Scientist: The target is a glycosyl transferase family 3 N-terminal domain-containing protein from the Parcubacteria group.

Target sequence: MGHPFAKMFETALSKSTPTDNAVLTEAMRLLGKGYSPEEIFSVLERMSHGRLDDDETEILVEAVEEFETYRP

Starting nanobody, numbered sequentially: QVQLQESGGGLVQAGGSLRLSCVASGRTISLDNVVWFRQAPGKERKFVAAILSGSLIYAESVKGRFTISRDNAKNTVHLQMNSLKPEDTAVYYCHSRDLETGEQYWGKGTQVTVSS

Co-folded model of the target and the binder:
């Protein structure tokens, strides 16, 4: 039972590469629609913890770090 | 050190247009991922538009009026701003993150003022 953004980000994660971070792209689209950077950040941060796959972790951490710069 | 520089701001009447540019100074870095923000006095910094590995993203408040683009030959990112409104008045900043090193760069900002 995850946050609705989490399902969207899991799908994007499966499409991501080191040079095309689809998670970040989807997160930015949510930001453009007016969703809270804090809400987006907290979902991304939660997803980045406890993952066994290092590549998934790196993609999520990049998105987390980018969204940290957008928080007030 | 690398620093981003914005240019193209100014004073314009409502309905007018401005074209902002973002370039890196110092050593050359790739501007594959660039985000524009704006900040009015006393307000939070707000997202405007981004180019992320070729994907173009816009805040709803600027969709259809602003266009972000990248000139690869000049390693420059532009923000074309049309149909400007007084609520677009702000300092506009570009931000980029070097994909290889993870370092983040900000510009000093360029003032955009839209009068009624």
């Amino acid at each position: 039972m995850g946050h609705p953004f989490a399902k969207m980000f899991e799908t994007a994660l499966s499409k991501s590469t080191p040079t095309d971070n689809a998670v970040l792209t989807e997160a930015m689209r949510l930001l453009g629609k007016g969703y809270s950077p804090e809400e987006i950040f907290s979902v991304l941060e939660r997803m980045s913890h406890g993952r066994l796959d290092d590549d998934e972790t790196e993609i999520l951490v990049e998105a987390v770090e980018e969204f940290e710069t957008y928080r007030p | 050190q690398v620093q981003l520089q914005e240019s193209g701001g100014g004073l314009v009447q409502a309905g007018g247009s401005l074209r902002l540019s973002c370039v890196a100074s110092g050593r050359t870095i790739s501007l594959d991922n660039v985000v524009w923000f704006r900040q009015a006095p006393g307000k939070e910094r707000k997202f405007v538009a981004a180019i992320l590995s070729g994907s173009l993203i816009y805040a709803e408040s600027v969709k259809g009026r602003f266009t972000i683009s990248r000139d690869n030959a000049k390693n420059t990112v532009h923000l074309q701003m049309n149909s400007l409104k007084p609520e677009d008045t702000a300092v506009y900043y570009c931000h980029s993150r070097d994909l290889e090193t993870g370092e983040q760069y900000w510009g000093k900002g360029t003032q955009v003022t839209v009068s009624s």

Colleague: Every complex here is a model, so the structures and binding outcomes are predicted rather than measured.

Scientist: The first trial makes Y58S and A59Y in the binder's CDR2, where both original residues only graze target G32. What happens?

Colleague: The pair is computed to be unfavorable. Y59 rests against G32 while S58 stays marginal, but binder L52 loses target L24, and binder H95 loses its hydrogen bond to target E66. Those losses may outweigh the contacts gained. The starting design remains the incumbent, our best so far.

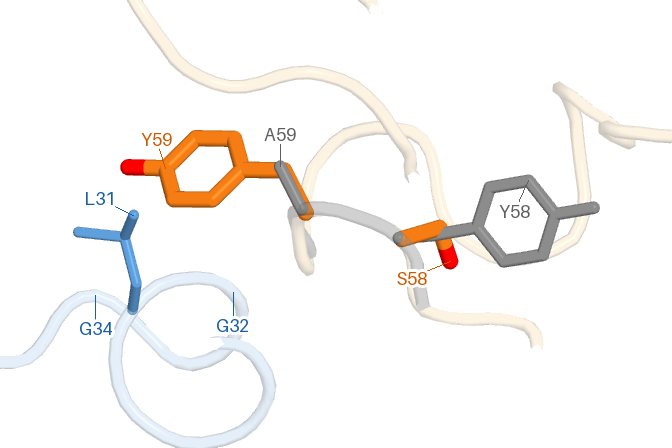
Binder edits Y58S and A59Y near target L31, G32 and G34, with old side chains gray, new ones orange and target residues blue. In every panel, a dashed line is a polar contact in that particular model; a bond that most other predictions lack is treated as absent in the text.

Scientist: Next are L52W and S53A, also in CDR2. L52 lies against target L24 and M28, and S53 hydrogen-bonds to the backbone of target T19.

Colleague: Together they are predicted to diminish binding. W52 keeps the leucine's partners and reaches target E66, but alanine has no hydroxyl for T19. Binder V35 and F47 also lose target Y70 and M28, respectively. Either crowding by tryptophan or the missing bond could be responsible, and neither edit is kept.

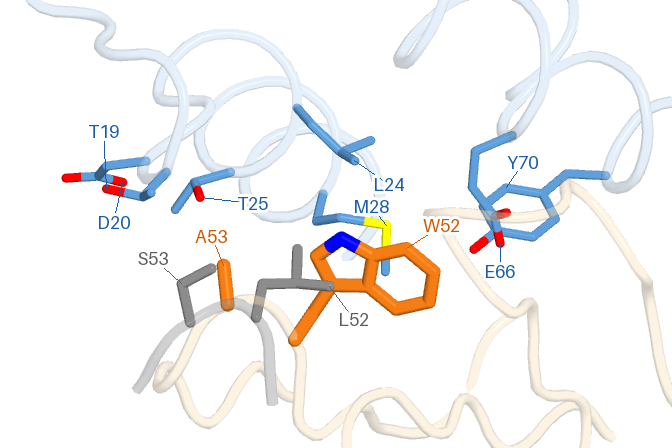
Binder edits L52W and S53A with target T19, D20, L24, T25, M28, E66 and Y70.

Scientist: What about A50N? This CDR2 alanine makes only light contact with target M28.

Colleague: That is a predicted loss. N50 presses against M28, while binder L52 loses that methionine, and the hydrogen bonds from binder S53 and H95 disappear. A larger, polar side chain probably fits poorly beside this hydrophobic patch, so alanine stays.

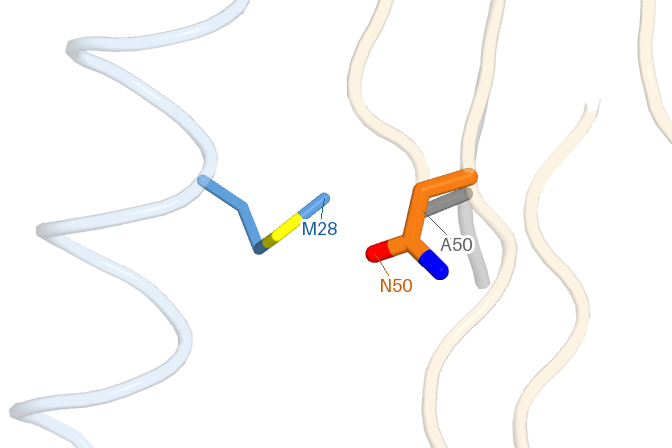
Binder edit A50N beside target M28.

Scientist: Now S53G with R97K. S53 has its bond to the target's T19 backbone, and R97, in CDR3, forms a salt bridge with target E65.

Colleague: The prediction is essentially unchanged. G53 makes no lasting contact, and K97 lies along target E66. Binder R45 gains a hydrogen bond to the backbone of target R71, which may offset the losses. Neither original interaction looks indispensable, but the incumbent stands.

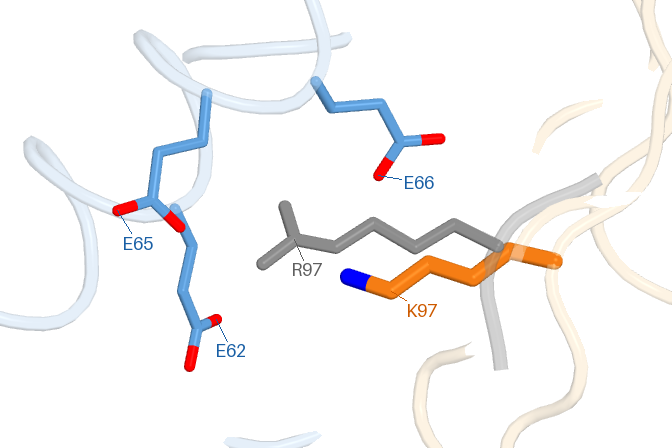
Binder edit R97K with target E62, E65 and E66.

Scientist: And R97K alone, starting again from the arginine paired with target E65?

Colleague: It is predicted to be tolerated, without an advantage worth keeping. Lysine forms a salt bridge with target E66 instead, and binder H95 loses its bond there. With neighboring glutamates available, a flexible positive side chain can apparently trade partners at little cost.

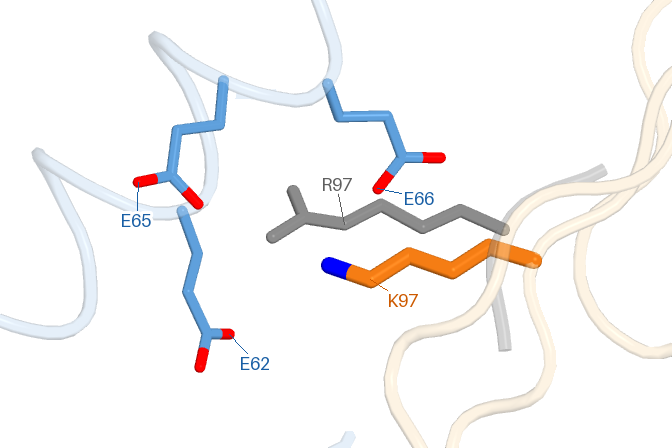
Binder edit R97K near target E62, E65 and E66.

Scientist: The next trial is A59V, at the CDR2 alanine that skims target G32.

Colleague: The calculation is indifferent. Valine only skims G32 too, and no other contacts change. The extra methyl groups seem to find nothing useful to cover, so the edit is set aside.

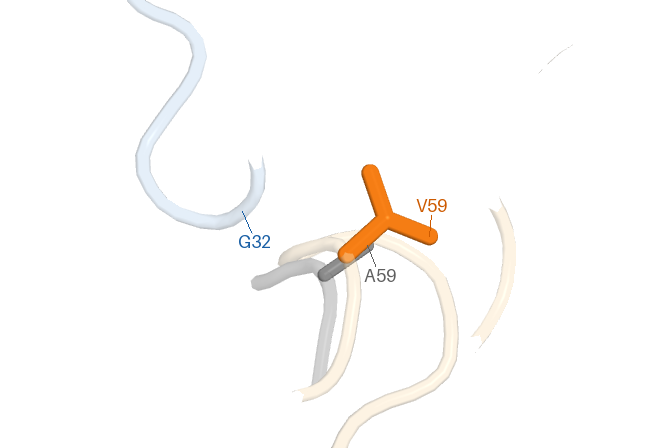
Binder edit A59V beside target G32.

Scientist: Suppose S53G comes with R97D, replacing the serine bonded to target T19 and the arginine paired with target E65.

Colleague: That is predicted to be severely damaging, and the binder no longer has a reliable modeled position. Since S53G was tolerated alongside lysine, suspicion falls on the aspartate. Its negative charge would face target E62, E65 and E66, making repulsion the likely cause. Both edits are dropped.

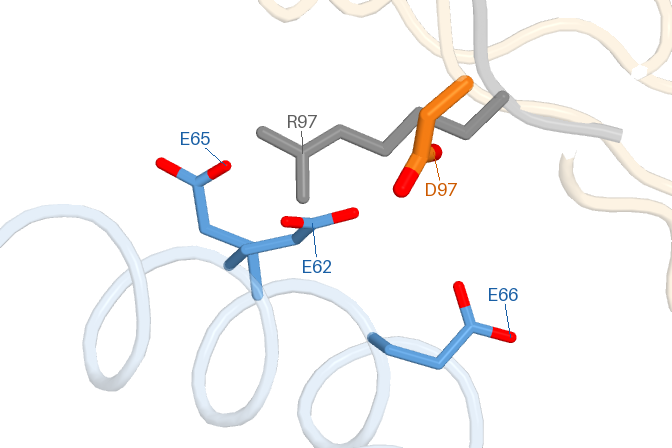
Binder edit R97D with target E62, E65 and E66.

Scientist: What does L99V do? This CDR3 leucine just brushes target E62.

Colleague: Predicted binding stays about level. V99 meets target T19, and binder H95 switches its hydrogen bond from target E66 to Y70. These look like exchanges of similar value, and the incumbent keeps its leucine.

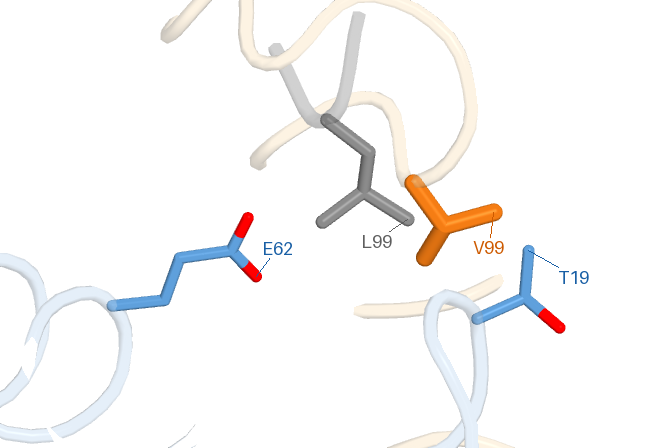
Binder edit L99V with target T19 and E62.

Scientist: H95G removes the CDR3 side chain that hydrogen-bonds to target E66. How does that fare?

Colleague: It is computed to be neutral, and is not adopted. Glycine has no consistent partner, and binder E44 and R45 lose their contacts with target P72 and T69. However, binder Q104 now meets target T69 and binder W106 meets target Y70. Such compensation may explain why the histidine is dispensable here.

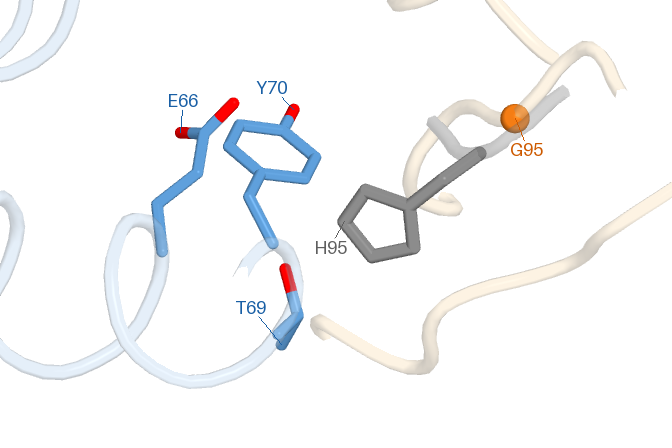
Binder edit H95G with target E66, T69 and Y70.

Scientist: Back in CDR2, there is I57W. The isoleucine sits against target M28 and R29.

Colleague: Tryptophan is disfavored by the calculation. It contacts target T25 and M28 but gives up R29, and binder F47, L52 and S53 lose target G32, L24 and T19, respectively. The large ring probably disturbs how the surrounding residues sit on the helix. We keep the incumbent.

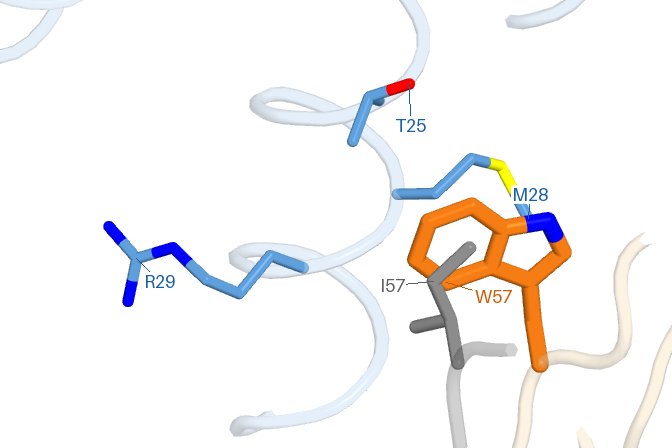
Binder edit I57W with target T25, M28 and R29.

Scientist: Then comes S55N with I57V. In CDR2, S55 lightly touches target T25 and R29, while I57 leans on target M28 and R29.

Colleague: This pair is predicted to boost binding, and becomes the incumbent. N55 hydrogen-bonds to target D20 and rests on T25, while V57 preserves the isoleucine's contacts. Binder R45 also gains the backbone of target R71, and binder H95 moves from target E66 to Y70. Asparagine's longer reach is a plausible reason, though the trial does not separate the edits.

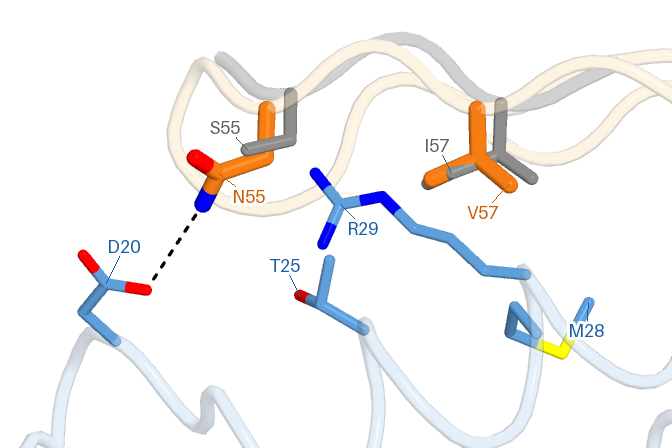
Binder edits S55N and I57V with target D20, T25, M28 and R29.

Scientist: On that design, consider G54S and R97N. G54 in CDR2 has no stable target contact, and R97 now lies along target E66 and forms a salt bridge with it.

Colleague: The combination is computed to be favorable, and both edits carry forward. N97 hydrogen-bonds to E66 and stays close against it, so a neutral amide can evidently serve here. S54 still has no stable partner. It might restrain the loop, since serine is less flexible than glycine, but the contacts do not explain the gain or assign it to either edit.

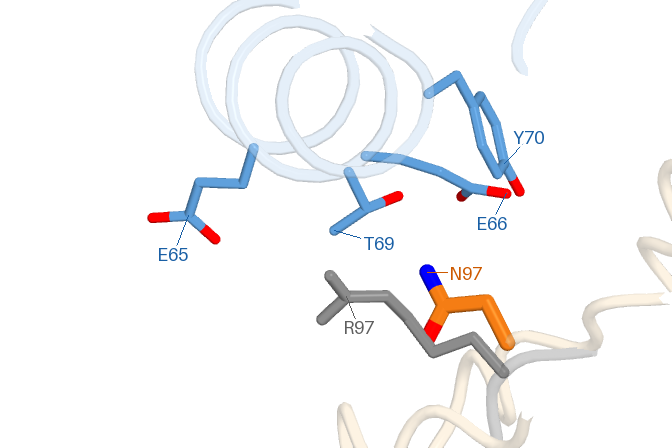
Binder edit R97N with target E65, E66, T69 and Y70.

Scientist: How about N55H with Q104L? N55 bonds to target D20 and contacts T25, while Q104, in CDR3, rests on target T69.

Colleague: The predicted loss is large, so the incumbent holds. H55 retains both partners, whereas L104 is only faintly in touch with T69. The contacts hardly account for so steep a fall. A ring may fit badly at binder position 55, or leucine may suit the nearby target glutamates poorly.

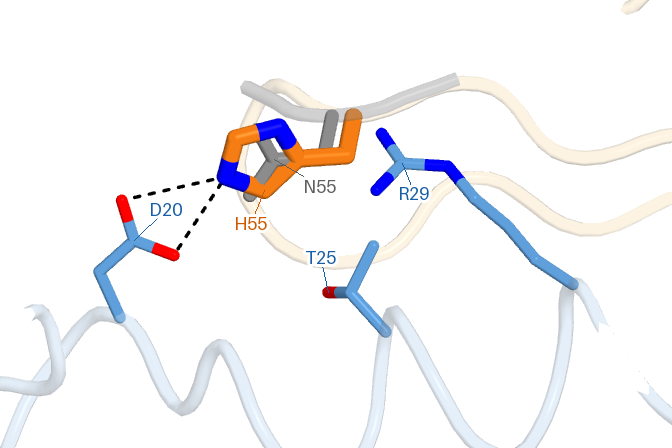
Binder edit N55H with target D20, T25 and R29.

Scientist: Next is L52A. In the incumbent, this CDR2 leucine nestles against target L24, T25 and M28.

Colleague: It is predicted to diminish binding sharply, leaving no dependable placement for the binder. Alanine is probably too short to cover that largely hydrophobic stretch of helix. As the only edit, it marks the leucine as an important anchor, and L52 stays.

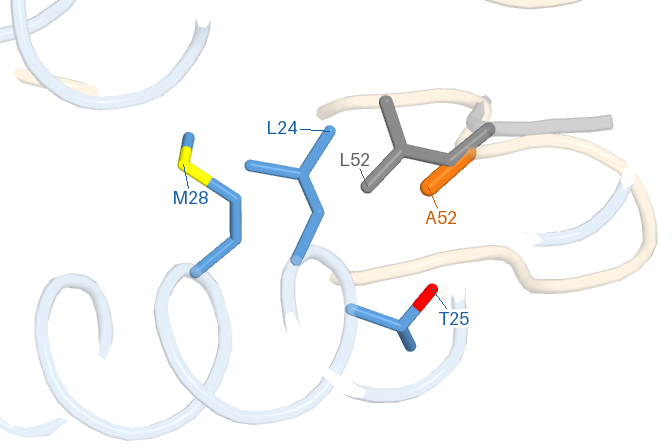
Binder edit L52A, laid onto the earlier design's pose, with target L24, T25 and M28.

Scientist: And V35F with L52F? V35, in CDR1, contacts target Y70, and L52 covers target L24, T25 and M28.

Colleague: The calculation strongly disfavors them, and again cannot settle on a trustworthy complex. Both replacements are hydrophobic, so shape is the likelier problem: rigid rings may not fit where the branched side chains do. Either could be responsible, and neither is retained.

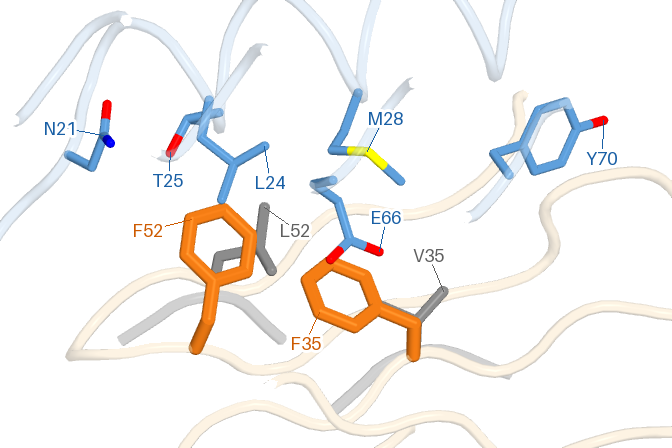
Binder edits V35F and L52F with target N21, L24, T25, M28, E66 and Y70.

Scientist: What about N55Y by itself, replacing the asparagine that bonds to target D20 and lies against T25?

Colleague: That is computed to be highly unfavorable, so asparagine remains. Tyrosine touches both residues but makes no hydrogen bond to D20. The bond may be only part of the story, because the histidine variant kept it and also fared badly, albeit with a second edit. A preference for a compact polar side chain would fit both results.

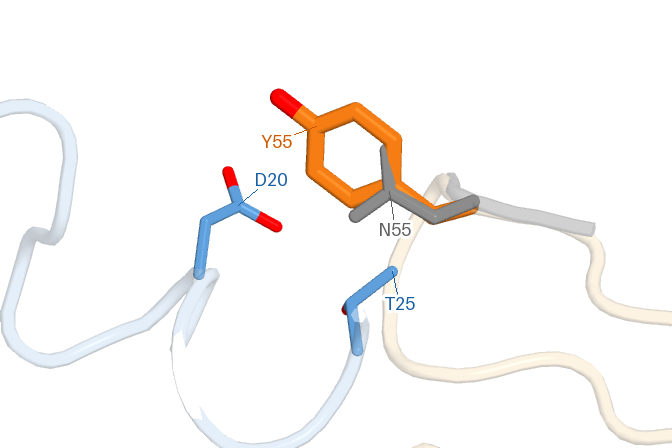
Binder edit N55Y with target D20 and T25.

Scientist: Now Q104R, at the CDR3 glutamine resting on target T69.

Colleague: Arginine is predicted to be advantageous, giving a new incumbent. R104 forms a salt bridge with target E62 and lies along E65 and E66, while binder L99 comes against target T19. A long, positive side chain probably complements this acidic helix face better than glutamine does.

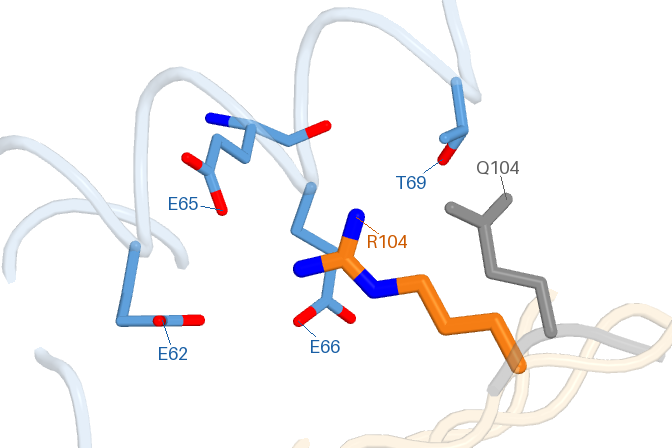
Binder edit Q104R with target E62, E65, E66 and T69.

Scientist: What does L99V do in this setting, with the leucine now against target T19?

Colleague: Here it is a predicted loss, and the incumbent stays. V99 has no persistent target contact, although binder S53 picks up target D20. The same edit was neutral when leucine only brushed target E62. Now that leucine has a closer partner, shortening it seems to carry a cost.

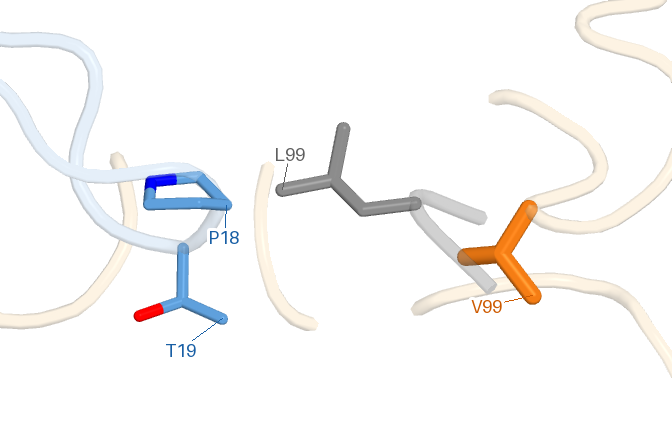
Binder edit L99V with target P18 and T19.

Scientist: Which design comes out best overall?

Colleague: The one carrying G54S, S55N, I57V, R97N and Q104R. Its predicted binding is far better than the starting design's, and its interface is modeled with confidence.

Final sequence: QVQLQESGGGLVQAGGSLRLSCVASGRTISLDNVVWFRQAPGKERKFVAAILSSNLVYAESVKGRFTISRDNAKNTVHLQMNSLKPEDTAVYYCHSNDLETGERYWGKGTQVTVSS

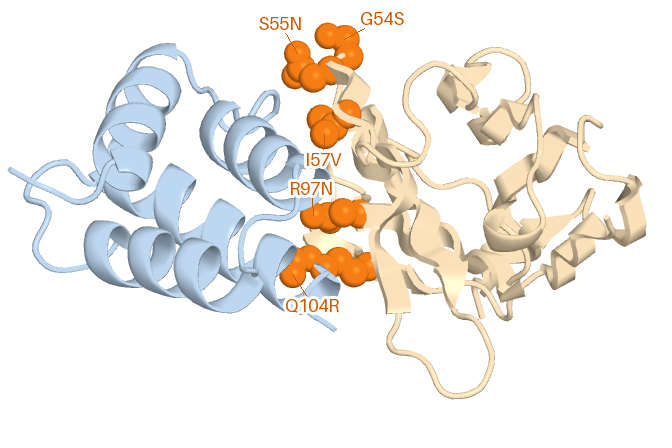
The whole final complex, with the target pale blue, the binder pale orange and side chains that differ from the start as orange spheres.

Scientist: So what does this target want from a binder?

Colleague: The predictions favor moderately sized hydrophobic side chains against the target helix bearing L24, T25 and M28, especially leucine at binder position 52, with valine or isoleucine at 57 and alanine at 50. Binder F47 covers target M28, L31 and G32, and binder V35 and F37 meet target Y70. Binder R45 and E60 add hydrogen bonds to the target backbone, though these framework contacts were not probed by edits.

At the target's T19 and D20 loop, the calculations favor a compact hydrogen-bonding residue such as asparagine at binder position 55, and leucine's reach at 99. Facing target E62, E65 and E66, they favor arginine at binder position 104 and accept asparagine or a positive residue at 97. They argue against negative charge at 97, trimming L52 to alanine and a polar amide at 50, and every design with an aromatic ring introduced at binder position 35, 52, 55, 57 or 59 is predicted to bind less well.